# A minibinder at the helix and loop surface of a DUF3990 protein

The surface covered by this 68-residue minibinder lies near the C-terminal end of its target, a DUF3990 domain-containing protein. Short stretches of helix present a largely hydrophobic patch, and an adjoining loop offers both aromatic side chains and exposed backbone. All structures and binding outcomes described here come from computation, not from measurement.

Target sequence: MEKNIIYHGSNVEVSVPRILQNGFYKDFGYGFYCTSYEKQAKRWALTRRGASMVNRYKYMPNAELKVLKFDEMTDAWLDFVVDCRQGIEHDYDIVEGPMADDQIWNFVEGFIDGKIPRDAFWGLVRFNYPTHQIVFCTESALKTLTFEGSETL

Starting binder sequence: QLKVPLEVQIPAQLLVNAIAEEARAARKEPGIEELTTLLDAEGKTYTVEFWIDYDPNKKYVEIIRIYQ

Backbone model:
Amino acid sequence: MEKNIIYHGSNVEVSVPRILQNGFYKDFGYGFYCTSYEKQAKRWALTRRGASMVNRYKYMPNAELKVLKFDEMTDAWLDFVVDCRQGIEHDYDIVEGPMADDQIWNFVEGFIDGKIPRDAFWGLVRFNYPTHQIVFCTESALKTLTFEGSETL
Amino acid sequence: QLKVPLEVQIPAQLLVNAIAEEARAARKEPGIEELTTLLDAEGKTYTVEFWIDYDPNKKYVEIIRIYQ
Repeated sequence: MEKNIIYHGSNVEVSVPRILQNGFYKDFGYGFYCTSYEKQAKRWALTRRGASMVNRYKYMPNAELKVLKFDEMTDAWLDFVVDCRQGIEHDYDIVEGPMADDQIWNFVEGFIDGKIPRDAFWGLVRFNYPTHQIVFCTESALKTLTFEGSETL
Repeated sequence: QLKVPLEVQIPAQLLVNAIAEEARAARKEPGIEELTTLLDAEGKTYTVEFWIDYDPNKKYVEIIRIYQ
């Protein structure tokens, strides 16, 4: 069941995931940020100060939770990311979709600041490789995770 | 993160996107190629390093770095 394995890059082992309120201006709001792409988690871990660690979890979906999923970068995804980065809260337990990573981070900021029109934004990101994040936004969402270990890089 | 202002990054991205489209039209073999080009922007000349994925189902491109 490798389809349910997700990763979290960090500078520490995270056997008990938590939602940290010192996070701000993130793509999908406050939450515990994971990815199904191990390479992506490793890249994030290597940017941390101190140790570079990748935490591994089994994700057990719960049909009673409110889940928002974006299959690709769309206008709806972009609008949601913009709202979240501006501090607008949402009521989802889990949000899943593409990330506005370092290849397009400045373009999203330019869009928010009004420097890049919407149509121009889509032209700029046209050839971006796919990314994935799944964000656990509530304590109920965190209960869907089972820690399976960590690896120091 | 690229260390150039947005006014340089935008034309750089448009340039590499155009180069990638032309290169894919000319090449049929899958693979990844790292390339370099020059960009004149904001009265300065920049070197732009990037890679192209020639897989016809992926068509990805990424700027690696931009510098003078």

Every residue numbered above 100 belongs to the target, and the lower numbers belong to the binder. Helix 1 of the binder runs across the target's N106, F107, I116 and L124 and on to R126 and F127. Strand 3 lies beside the target loop from F127 to P130. Each variant is compared with the baseline, the best design up to that point.

## Strand 3 and the start of helix 1

Y60F, in strand 3, is predicted to weaken binding. The tyrosine rests against the target's N128, Y129 and P130, whereas the phenylalanine meets F127 instead. The binder's K59 gains contact with Y129, but E62 loses it, and V61 gives up its backbone hydrogen bond to F127. Removing the hydroxyl appears to change how the whole strand sits.

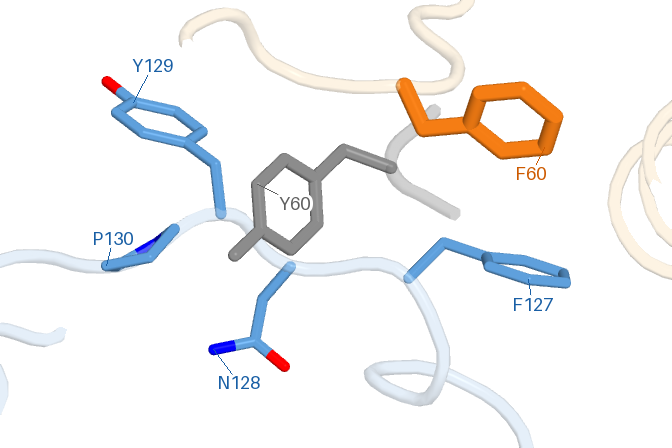
Y60F beside F127, N128, Y129 and P130, with the old side chain in gray, the new one in orange and target residues in blue. Throughout, dashed lines are the polar contacts of just the one model drawn; a bond that most other predictions lack is treated as absent in the text.

At the next position, V61M ranks far worse. Valine both touches the target's F127 and pairs with it through the backbone, while the methionine variant has no reliably modelled complex. A compact, β-branched residue favors strand geometry, and a longer side chain may not fit where the backbones approach so closely.

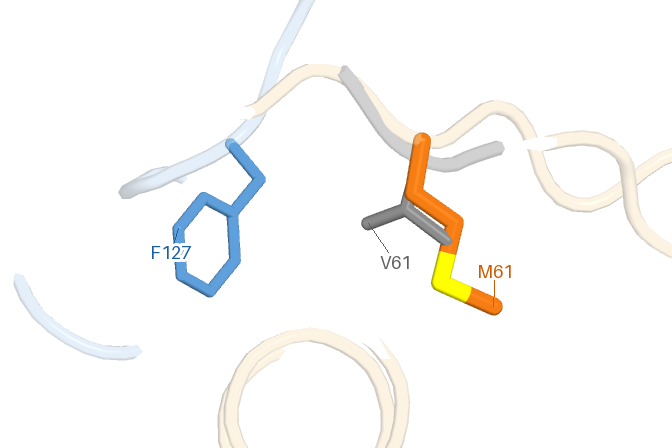
V61M near the target's F127, with the variant overlaid on the earlier design's pose.

Y60R is predicted to be deleterious. Arginine keeps the contact with Y129 but not those with N128 and P130, and in helix 1, L6 loses touch with I116. The flexible, charged chain seems a poor replacement for tyrosine against this loop.

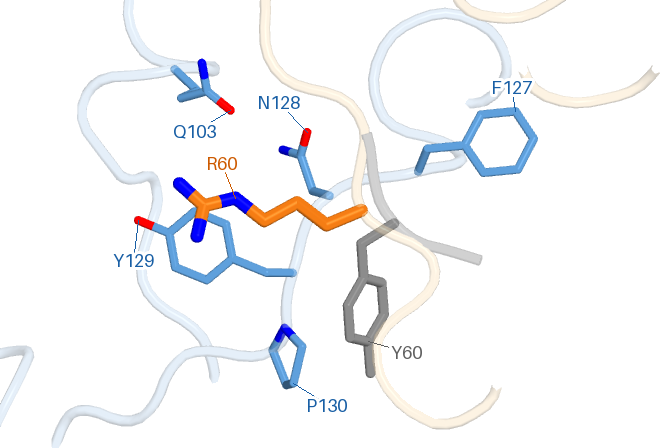
Y60R with the target's Q103 and F127 through P130.

Near the start of helix 1, L6Q is predicted to weaken binding greatly. Leucine lies against the target's N106, F107 and I116, and with glutamine the binder can no longer be placed with confidence. The two side chains are similar in size, which suggests that the polar amide is ill suited to this hydrophobic patch.

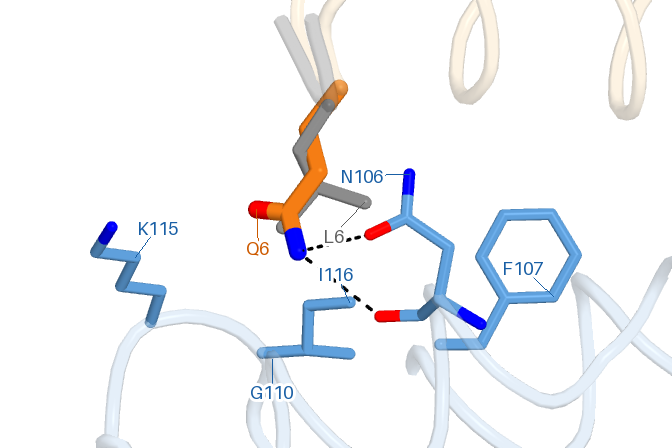
L6Q among the target's N106, F107, G110, K115 and I116.

The combination K59V+Y60F+V61Y ranks much worse. It replaces a loop lysine that only grazes F127, together with both strand residues just examined, and no dependable bound arrangement emerges. The damage cannot be assigned to one substitution, although it agrees with the separate results at positions 60 and 61. The starting design remains the baseline.

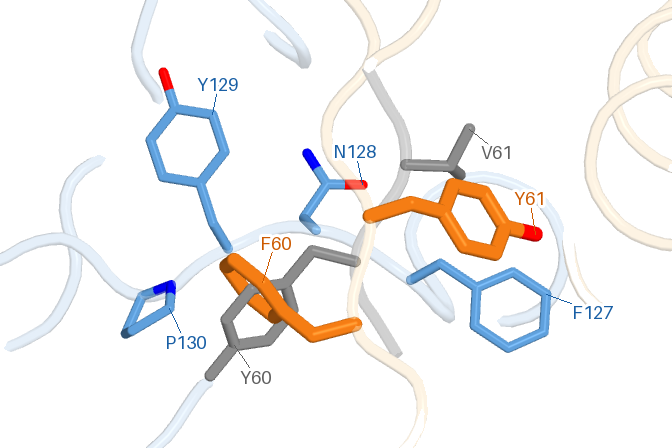
Y60F and V61Y beside the target's F127 through P130, with the variant superimposed on the earlier pose.

## Around the target's F127 and Y129

A25K+K44E+E62S is predicted to be beneficial. Neither position 25 in helix 1 nor position 44 in strand 2 has a lasting target contact, before or after. In strand 3, a glutamate lying against Y129 gives way to a serine that hydrogen-bonds to Q103. That bond is a plausible contributor, but the substitutions are tested together and none can take sole credit. All three enter the baseline.

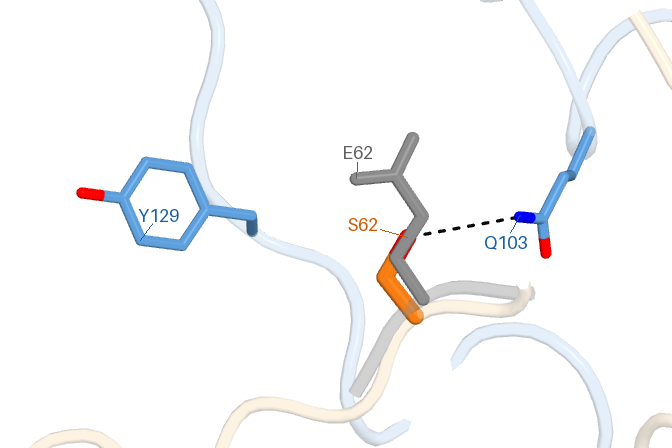
E62S with the target's Q103 and Y129.

On this new background, Y60F is predicted to bind far more weakly. The tyrosine's contacts with the target loop are not replaced by any well-defined alternative, because the complex as a whole becomes uncertain. The result again points to a role for the hydroxyl, though no specific hydrogen bond accounts for it.

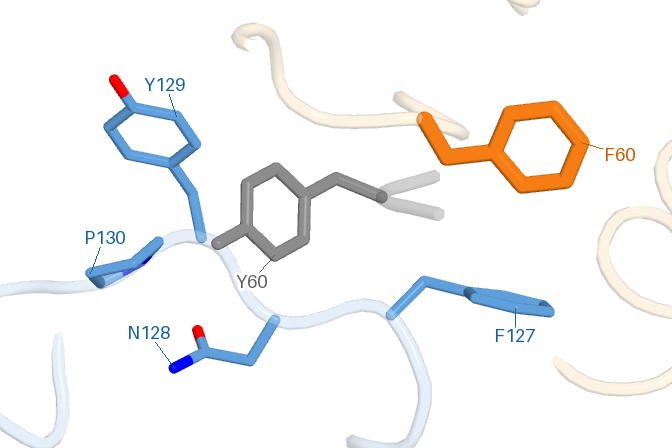
Y60F near the target's F127, N128, Y129 and P130.

L14A+E21F+I64H ranks worse. In helix 1, alanine scarcely reaches L124, which leucine had covered. Phenylalanine at position 21 forfeits the glutamate's salt bridge with R126 and only brushes R126 and F127. Loop position 64 makes no persistent contact in either form. The lost hydrophobic contact, the lost charge pair or both could explain the decline.

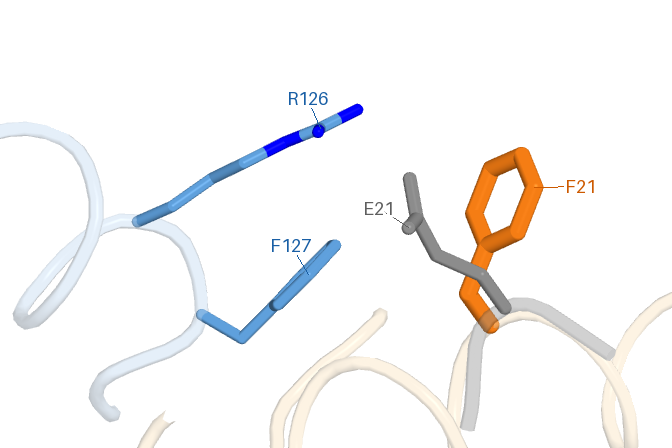
E21F next to the target's R126 and F127.

Further along helix 1, R24M is predicted to strengthen binding. Arginine makes only glancing contact with F127, while methionine settles against it, and the binder's E21 loses its own contact with that residue. A flexible, nonpolar side chain probably suits the aromatic ring better, and it also removes a positive charge from the neighborhood of R126. M24 is carried forward.

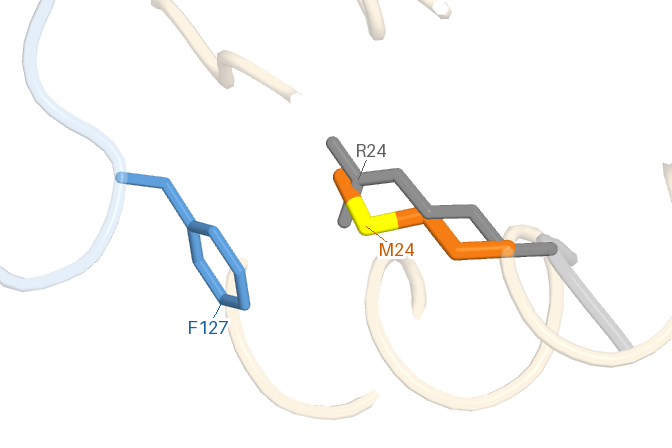
R24M beside the target's F127.

K3N+D40E+W51L is predicted to be neutral. Position 3 in the N-terminal loop and position 40 in strand 1 stay clear of steady contact. In strand 2, tryptophan leans on Y129, which the smaller leucine hardly reaches. Unless the other substitutions compensate, this aromatic contact appears to add little. The baseline is unchanged.

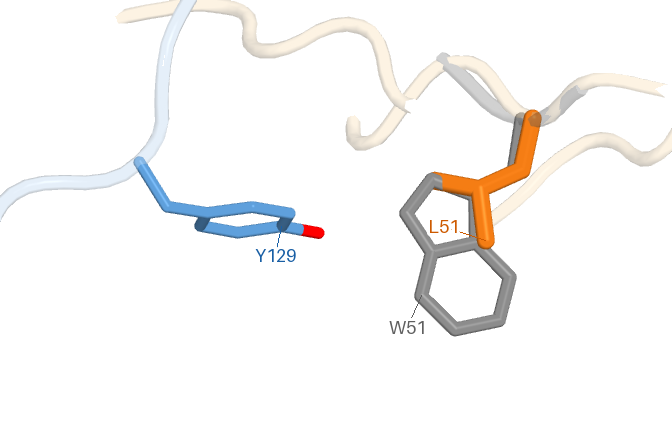
W51L near the target's Y129.

## The F107 patch and the flank of strand 3

L6E is predicted to be strongly deleterious. The leucine's contacts with F107 and I116 disappear, and glutamate only skims N106, G110 and K115, forming no salt bridge with the lysine. As with glutamine, the likely problem is a polar group at a site that favors hydrocarbon, here with the added cost of stripping water from a charge.

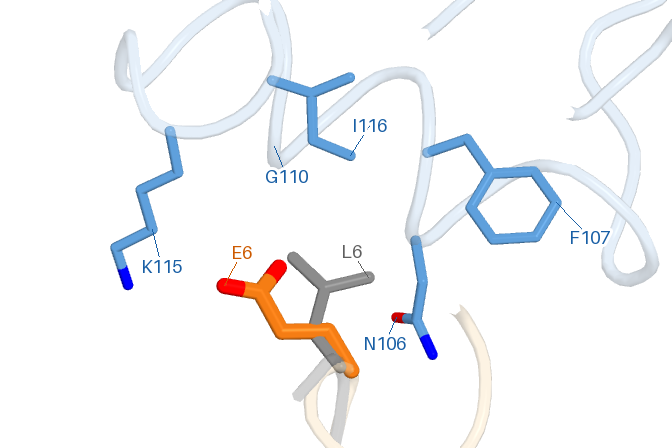
L6E among the target's N106, F107, G110, K115 and I116.

I63N, in the loop after strand 3, ranks better. The backbone of I63 hydrogen-bonds to the target's Q103, whereas asparagine has no lasting target contact. Meanwhile the binder's E21 regains its contact with F127. These changes do not clearly explain the gain, which may come from an indirect shift in how the binder sits. N63 joins the baseline.

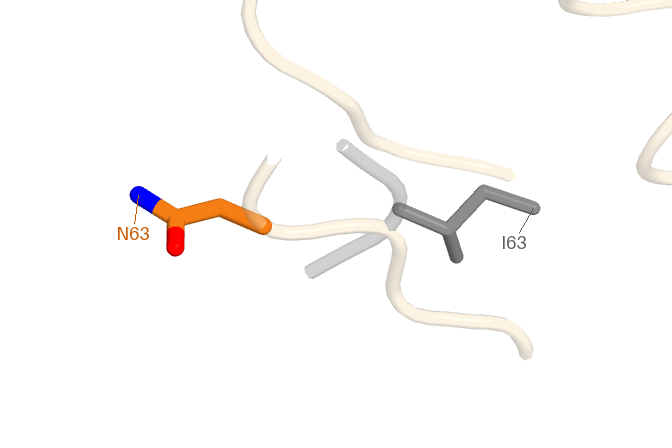
I63N, with the old binder overlaid on the new pose and no target residue near enough to draw.

With S62G, the design is predicted to bind much more weakly. In the current baseline the serine has only a faint contact with Y129, yet the glycine variant finds no reliable position on the target. So slight a contact hardly explains the loss. Glycine may instead loosen the strand immediately beside V61 and its backbone bond.

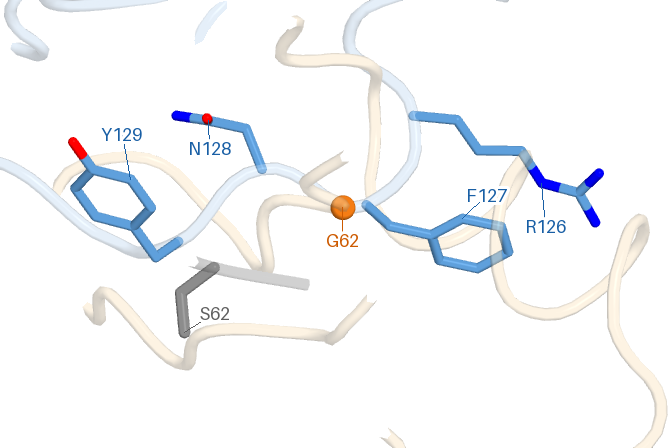
S62G beside the target's R126 through Y129, with the variant laid over the earlier pose.

L6W ranks worse. Tryptophan retains the leucine's contacts with N106, F107 and I116 and extends to E109 and G110, so covering more of the target is not sufficient. The penalty is smaller than for glutamine or glutamate, suggesting that the site favors hydrophobic character but accommodates leucine more comfortably than a bulky ring system.

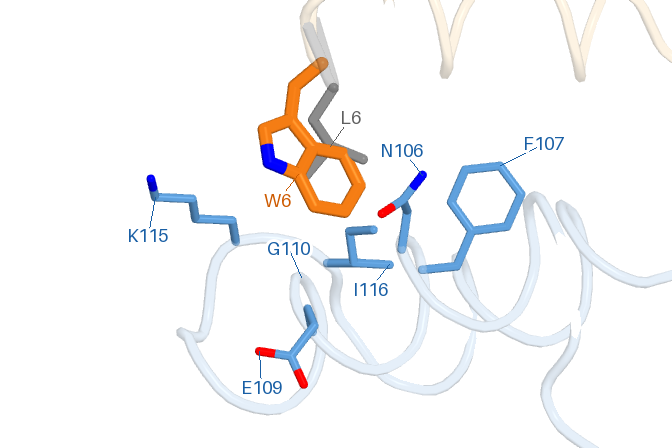
L6W with the target's N106, F107, E109, G110, K115 and I116.

In the middle of helix 1, Q13E is predicted to weaken binding sharply. Glutamine lies against F107 and L124, and its replacement leaves the modelled complex poorly defined. The shape is almost unchanged, so the probable cause is a negative charge placed against nonpolar side chains.

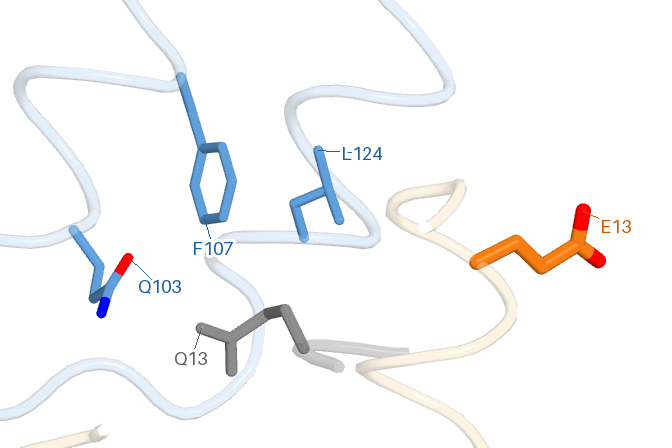
Q13E near the target's Q103, F107 and L124, with the variant overlaid on the earlier pose.

V61F is predicted to be highly deleterious. No trustworthy complex remains to preserve the valine's side-chain contact and backbone bond with F127. Methionine, phenylalanine and, in combination, tyrosine all give this result, consistent with a position that has little room for a larger residue.

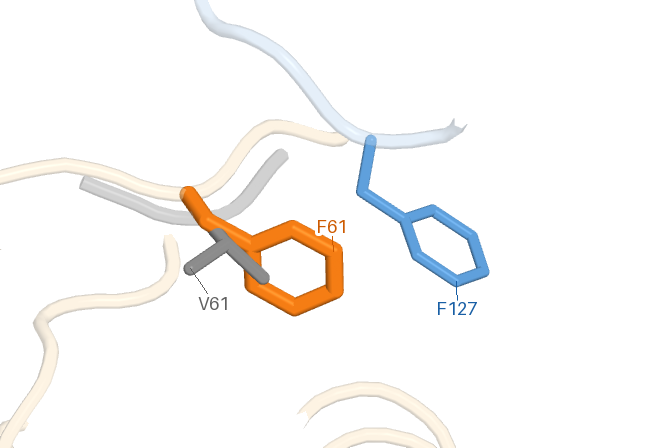
V61F beside the target's F127, with the variant superimposed on the earlier pose.

## The end of helix 1 and the periphery

The reversion M24R ranks far worse. It removes the methionine that covers F127, and the binder's placement becomes unreliable. The direction agrees with the earlier R24M result, but the size is unexpected, since previous baselines held arginine here and still formed a modelled complex. Position 24 may matter more now that N63 is present, although the contacts do not show why.

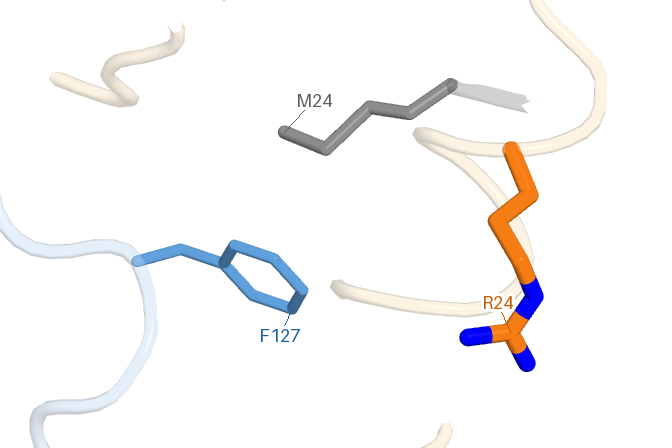
M24R near the target's F127, with the variant laid over the earlier pose.

A26K+Y60R+S62T is predicted to bind more weakly. Position 26 in helix 1 has no steady contact, and threonine at 62 touches Y129 as lightly as serine does. Where tyrosine meets Y129 and P130, arginine spans F127 through P130 and hydrogen-bonds to the backbone of N128. The binder's D53 also gains contact and a hydrogen bond with Y129. The richer network brings no advantage, in keeping with Y60R alone, though the other substitutions may share responsibility.

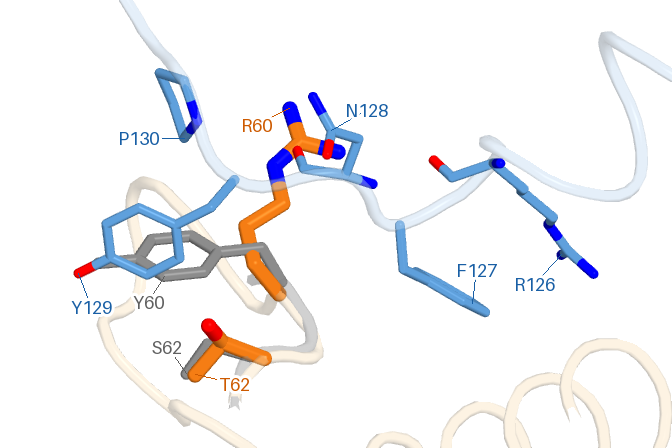
Y60R and S62T along the target's R126 through P130.

P11A+K25A+N57D is predicted to be neutral. Positions 11 and 25 in helix 1 and loop position 57 have no persistent target contacts before or after. The binder's I10 picks up F107 while L6 loses I116, an exchange with no evident net effect. The result hints that K25 is dispensable, but the variant is not adopted.

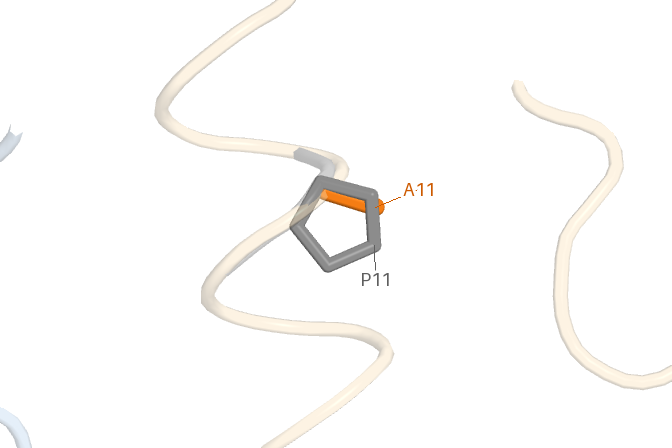
P11A, with no target residue close enough to be drawn.

## The assembled interface

The best design overall carries R24M+A25K+K44E+E62S+I63N. It ranks far better than the starting design, and its interface is predicted with confidence.

Final binder sequence: QLKVPLEVQIPAQLLVNAIAEEAMKARKEPGIEELTTLLDAEGETYTVEFWIDYDPNKKYVSNIRIYQ

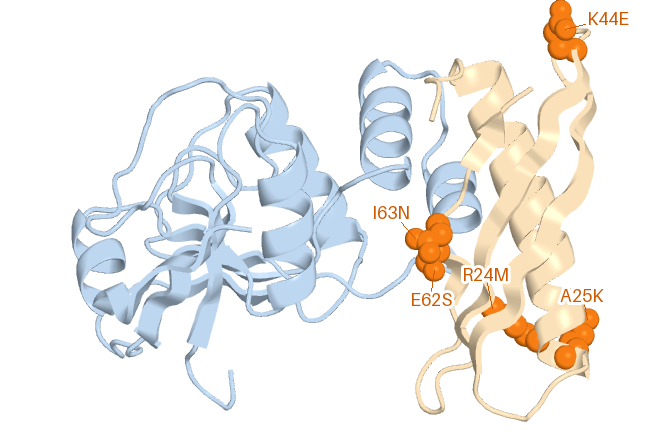
The whole final complex, with the target in pale blue, the binder in pale orange and side chains that differ from the start as orange spheres.

Along helix 1, the predictions favor a largely nonpolar face over the target's F107, I116 and L124. Position 6 does best with leucine, position 13 with neutral glutamine rather than glutamate, and position 24 with methionine against F127. I10 and L14 complete the hydrophobic cover. Polar contacts border it: Q9 bonds to N106, N17 bonds to the backbone of G123 and L124, and E21 forms a salt bridge with R126. Of these last five binder residues, only L14 and E21 are varied, and only together, so their individual worth is uncertain.

At the target loop, the predictions favor tyrosine at position 60 against Y129 and P130, and compact valine at 61, paired with the backbone of F127. The binder's K58 adds a hydrogen bond to the backbone of N128. Serine at 62 and asparagine at 63 accompany the best ranking despite little direct contact.

The changes to avoid are polar or oversized residues at position 6, negative charge at 13, arginine at 24, phenylalanine or arginine at 60, larger side chains at 61 and glycine at 62. On this surface, the predictions favor side chains of matching size and polarity over those that simply reach more of the target.